A tyrosine on one of the target's helices lay at the heart of this site, with a leucine-bearing loop to one side and a tryptophan to the other. The target was a DNA starvation/stationary phase protection protein from Mycoplasmatota, possibly just one domain of it.

Target sequence: MNQTIEALNRQVADFGVLYVKLHNYHWLVNGPQFYQLHMLFEKLYDETAERLDEIAERILQIGGVPLASLKEFLARTALLEARGNETPIEMINQTIYDFTTVNEGVRASLKTAQAEGDENTVDLLIGISRSLEKHLWMLGALEK

Against it sat a minibinder of 63 residues, which met the site with two helices.

Starting design: QRVYTEEEKETIEKDYRQAVDRASYKARQWIKSGGDGELREKAIEALREARKLEQKAQEALAQ

The structures and binding changes you will meet here were all predicted by computation, and none was observed. That central tyrosine was the target's Tyr97, and the binder's Val20, Ala23, Leu47 and Ala50 gathered around it.

## Candidate 1: E54T

We begin in the binder's second helix, where Glu54 lay against the target's Leu80 and hydrogen-bonded to its backbone and to Tyr97. E54T: a far better binder, as predicted.

Thr54 only grazed those residues, but the binder's Ala57 and Leu61 now settled against Leu80. Perhaps removing a long, charged side chain let the helix sit closer to the target's loop. This became the running best.

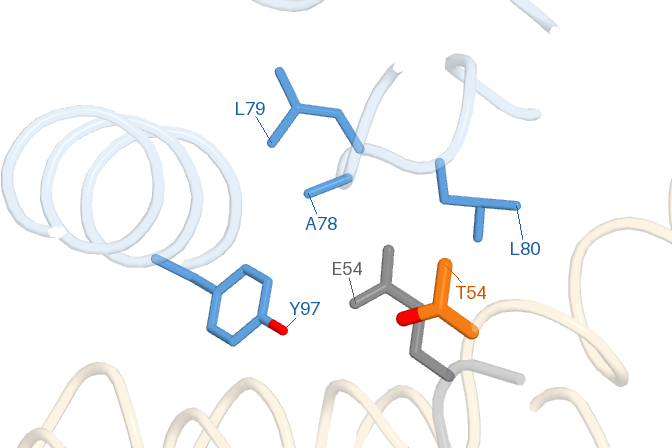
E54T beside the target's Ala78, Leu79, Leu80 and Tyr97, with the old side chain gray, the new one orange and target residues blue. The close-ups each come from a single predicted structure, whose polar contacts are dashed; the description keeps to bonds found in a majority of the models.

## Candidate 2: S24G

Over in the first helix, the binder's Ser24 nestled against the target's Asn93 and Ile96. S24G left it a weaker binder in the model.

Glycine hardly reached either residue, the pose shifted, and the binder's Ala23 lost touch with Tyr97. Even a small side chain probably helped seat this helix, and glycine also tends to loosen helices. Serine stayed.

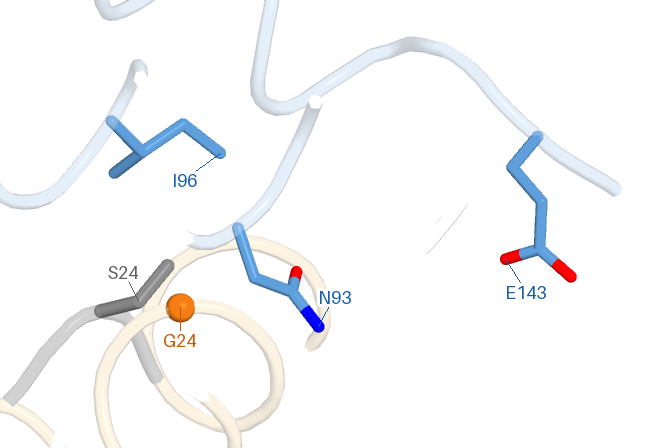
S24G with the target's Asn93, Ile96 and Glu143.

## Candidate 3: Y16T

The binder's Tyr16 rested on the target's Leu80 and hydrogen-bonded to Gln94. Think of Y16T as a large downgrade to predicted binding.

The model could no longer place the binder with confidence, so there were no new contacts to read. Threonine was presumably too short to span both partners, and it was dropped.

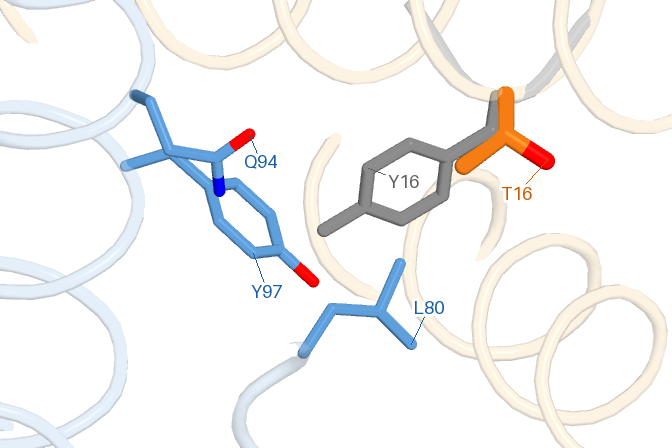
Y16T near the target's Leu80, Gln94 and Tyr97.

## Candidate 4: L61R

Near the binder's C-terminus, Leu61 touched the target's Leu80, Glu81 and Arg83. By the model's reckoning, the L61R variant was a stronger binder than the running best.

Arg61 still leaned on Leu80 and Arg83, and added a hydrogen bond to the backbone of Glu81. Arginine offers a greasy stem with a polar tip, which seemed to suit this loop despite the nearby positive charge of Arg83. It joined Thr54 in the running best.

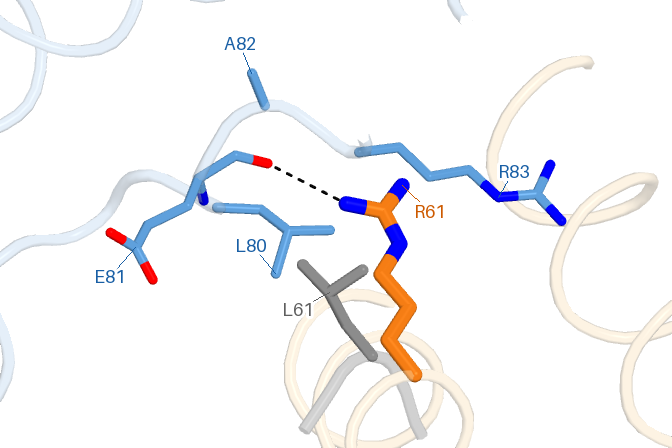
L61R along the target's Leu80, Glu81, Ala82 and Arg83.

## Candidate 5: D21N

The binder's Asp21 hydrogen-bonded to the target's Asn93. Computed scoring of D21N against the target placed it about level with the running best.

Asn21 made a hydrogen bond to the same partner, suggesting that the negative charge mattered little. Aspartate was retained.

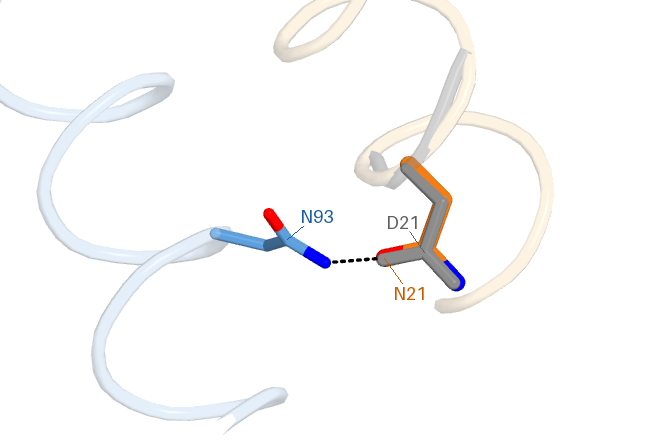
D21N facing the target's Asn93.

## Candidate 6: A57Y

In the running best, the binder's Ala57 just brushed the target's Leu80. A57Y: a far worse binder in the prediction.

The ring did reach Leu80, but the binder's Tyr16 lost its hydrogen bond to Gln94, and its Arg28 lost one to Asn93. The added bulk may have levered the first helix away from its partners. Alanine remained.

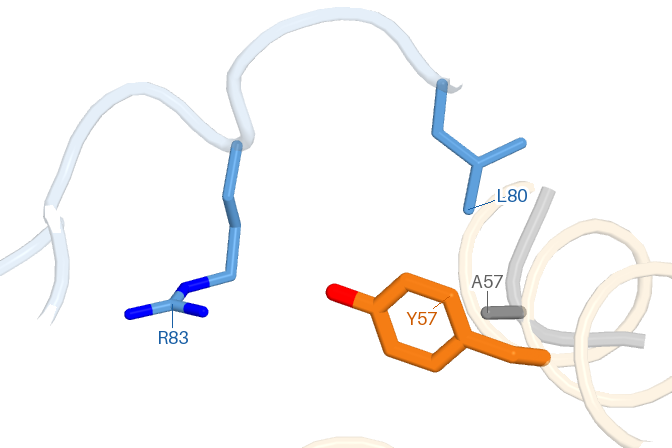
A57Y beside the target's Leu80 and Arg83.

## Candidate 7: Y16H, R17Q, V20W

These mutations ran along the binder's first helix. Tyr16 bridged the target's Leu80 and Gln94, Arg17 touched Glu90, and Val20 fitted against Gln94 and Tyr97. Together they left the binder far weaker, according to the model.

No reliable pose emerged. Histidine might have fallen short, or tryptophan might have crowded Tyr97, but we cannot divide the blame. All were discarded.

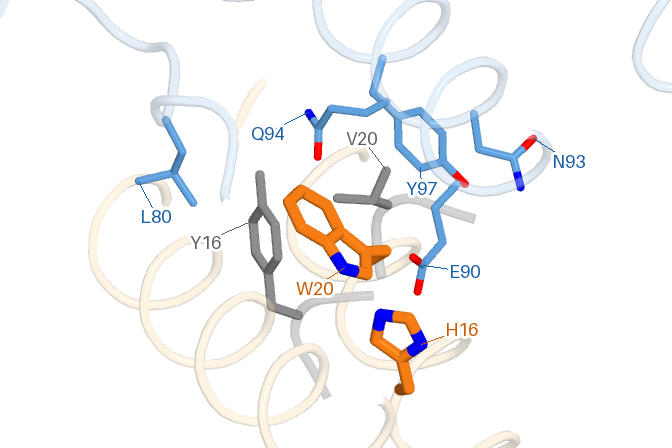
V20W and Y16H among the target's Leu80, Glu90, Asn93, Gln94 and Tyr97.

## Candidate 8: R17Y, D21N, L47A

Here the binder's Arg17 had touched the target's Glu90, Asp21 had bonded to Asn93, and Leu47 had covered Tyr97 and Thr100. Think of this trio as a downgrade to computed binding.

Tyr17 hydrogen-bonded to the target's Glu86, Asn21 held on to Asn93, and Ala47 kept Tyr97 but lost Thr100. The binder's Glu13 and Arg40 also lost salt bridges. Since D21N alone had been neutral, suspicion fell on the other mutations, and none was kept.

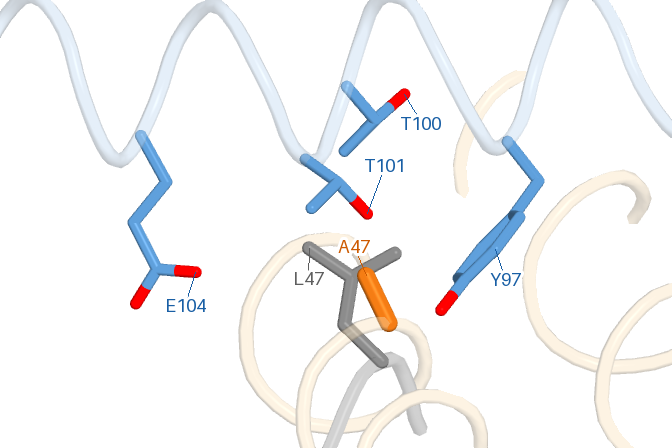
L47A opposite the target's Tyr97, Thr100, Thr101 and Glu104.

## Candidate 9: L47Y

Now the binder's Leu47, lying across the target's Tyr97 and Thr100, was changed alone. By the model's reckoning, L47Y was a weaker binder than the running best.

Locally it looked attractive, since Tyr47 also reached the target's Glu104 and hydrogen-bonded to Thr101. Elsewhere, though, the binder's Ala23 left Tyr97, Ile31 left Leu136, and Arg40 lost its salt bridge to Glu104. The larger ring probably disturbed the wider fit, so leucine stayed.

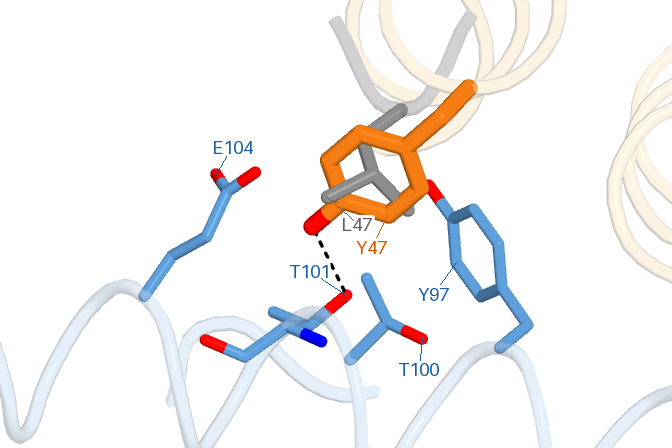
L47Y with the target's Tyr97, Thr100, Thr101 and Glu104.

## Candidate 10: Q58Y

The binder's Gln58 was another neighbor of the target's Leu80. The prediction placed Q58Y roughly level with the running best.

Tyrosine simply took over the same contact. There was apparently room for a ring here, but little to gain from one, and it was not adopted.

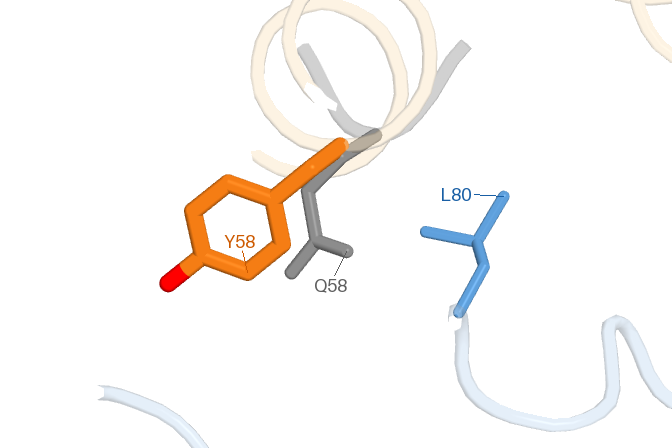
Q58Y next to the target's Leu80.

## Candidate 11: E13D, R17E, L47Q

The binder's Glu13 formed a salt bridge with the target's Arg83, while Arg17 met Glu90 and Leu47 met Tyr97 and Thr100. E13D with R17E and L47Q: a much worse binder, as modelled.

The binder docked differently. Asp13 had no lasting contact, Glu17 paired with Arg83 instead, and Gln47 moved toward the target's loop, hydrogen-bonding to Tyr97 and the Ala78 backbone. Rearranging charges while making a hydrophobic contact polar may have undermined the original pose. The set was dropped.

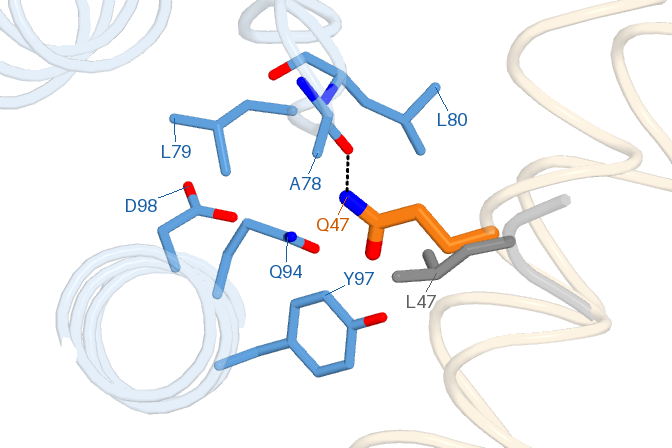
L47Q near the target's Ala78, Leu80 and Tyr97, with the old binder laid onto the new pose.

## Candidate 12: Y16S

We return to the binder's Tyr16, the link between the target's Leu80 and Gln94. Y16S left it a far weaker binder in the calculation.

As with threonine, the model found no pose it could trust. A hydroxyl evidently was not enough without the ring to carry it outward and cover Leu80. Tyrosine stayed.

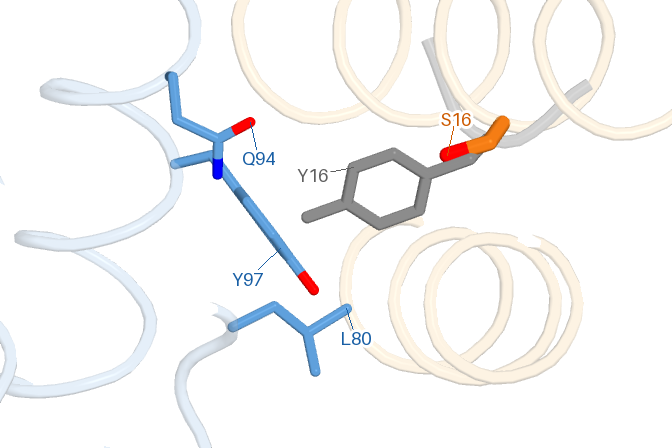
Y16S near the target's Leu80, Gln94 and Tyr97.

## Candidate 13: R40K, R51Q, Q58A

On the binder's second helix, Arg40 paired with the target's Glu104 while sitting near the like charge of Arg107. Arg51 touched Ala78, and Gln58 touched Leu80. Think of these mutations together as about neutral for predicted binding.

Lys40 and Ala58 barely reached their partners, while Gln51 hydrogen-bonded to Tyr97. Either the old contacts were worth little, or gains and losses cancelled. The running best stood.

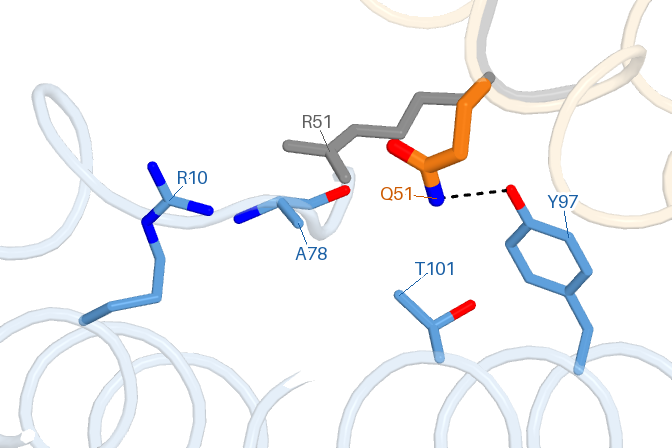
R51Q among the target's Arg10, Ala78, Tyr97 and Thr101.

## Candidate 14: Y25E, R40Y, Q58K

The binder's Tyr25 had no stable contact with the target. Its Arg40 sat between the attraction of Glu104 and the repulsion of Arg107, and its Gln58 rested on Leu80. By the model's reckoning, this variant was a stronger binder than the running best.

Glu25 formed a salt bridge with the target's Lys144, Tyr40 lay against Arg107, and Lys58 kept Leu80 while hydrogen-bonding to the Leu74 backbone. The binder's Arg51 now paired with Glu104, and its Arg28 bonded to the backbone of Gly140 and Leu142. Better charge matching was a plausible reason, though no single mutation could claim the credit. All were carried forward.

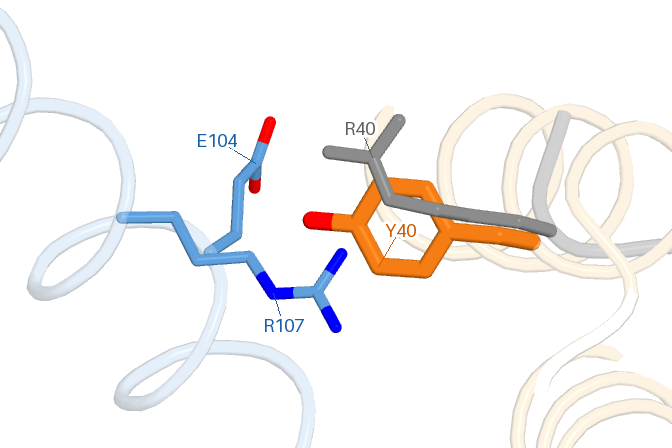
R40Y beside the target's Glu104 and Arg107.

## Candidate 15: Y16N, I31V, Y40R

The binder's Tyr16 still linked the target's Leu80 and Gln94, Ile31 fitted against Leu136 and Trp137, and the new Tyr40 met Arg107. Computed scoring placed this combination far below the running best.

Asn16 scarcely touched Leu80, and Val31 kept only Trp137. Arg40 regained Glu104, along with the unfavorable closeness to Arg107. Losing Tyr16 was the likeliest cause, given the earlier single mutations, but the others may have contributed. Nothing was kept.

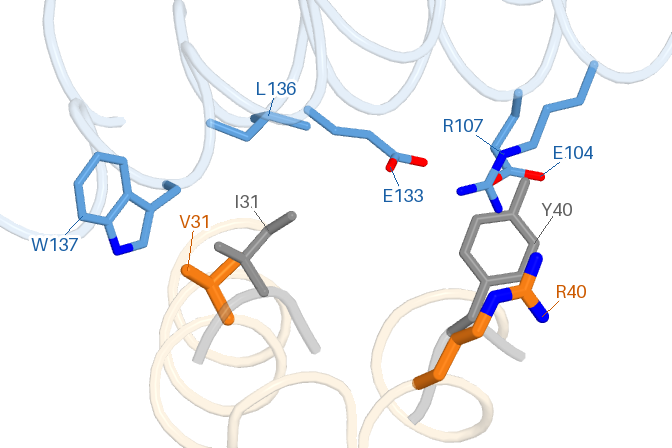
I31V and Y40R with the target's Glu104, Arg107, Leu136 and Trp137.

## Candidate 16: Y16F, S24I, I31V

The binder's Tyr16 held the target's Leu80 and Gln94, Ser24 met Asn93 and Ile96, and Ile31 met Leu136 and Trp137. Y16F with S24I and I31V: a far worse binder, by prediction.

Phe16 kept Leu80 but could not hydrogen-bond to Gln94. Ile24 traded Ile96 for Tyr97, and Val31 kept both partners. The binder's Glu13, Arg17 and Val20 lost contacts too. The missing hydroxyl or the bulkier Ile24 could have unsettled that helix, and this candidate could not tell us which. It was set aside.

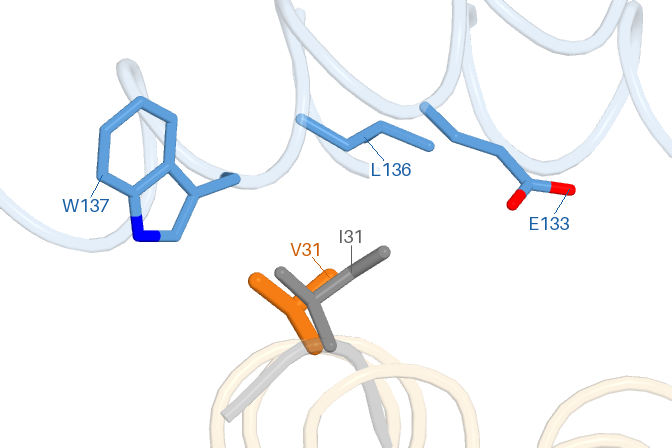
I31V against the target's Glu133, Leu136 and Trp137.

## What this target wanted

The best design overall was candidate 14, carrying Y25E, R40Y, E54T, Q58K and L61R. It was predicted to bind far better than the start, with a confidently modelled interface.

Final design: QRVYTEEEKETIEKDYRQAVDRASEKARQWIKSGGDGELYEKAIEALREARKLTQKAKEARAQ

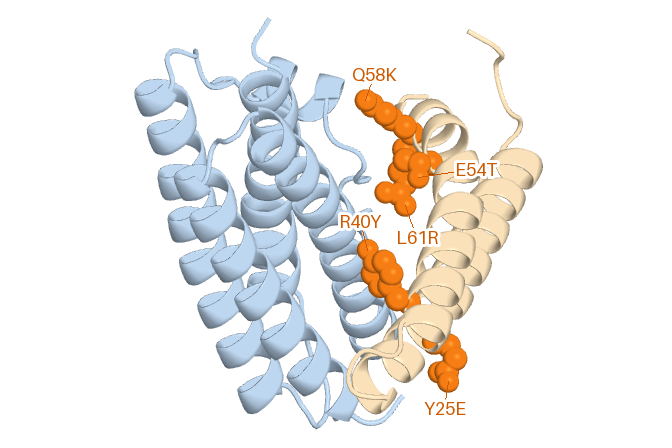
The whole final complex, with the target pale blue, the binder pale orange and side chains that differ from the start as orange spheres.

So what did the predictions favor? Above all, they favored tyrosine at binder position 16, with its ring on the target's Leu80 and its hydrogen bond to Gln94. Every candidate that replaced it fared far worse. Around the target's Tyr97, the preferred design kept the binder's compact Val20, Ala23, Leu47 and Ala50, with Ser24 beside Asn93 and Ile96, and Ile31 against Leu136 and Trp137.

Along the target's Leu80 loop, the model preferred small side chains at binder positions 54 and 57, and an arginine at 61 that reached the backbone. Position 58 was more forgiving, and 21 accepted either aspartate or asparagine. At the edges, the binder's Glu25 facing Lys144, Tyr40 facing Arg107 and Lys58 reaching Leu74 were favored as a group.

The predictions argued against shortening the binder's Tyr16, putting glycine at 24, and placing tyrosine at 47 or 57, where new local contacts came with losses elsewhere in the interface.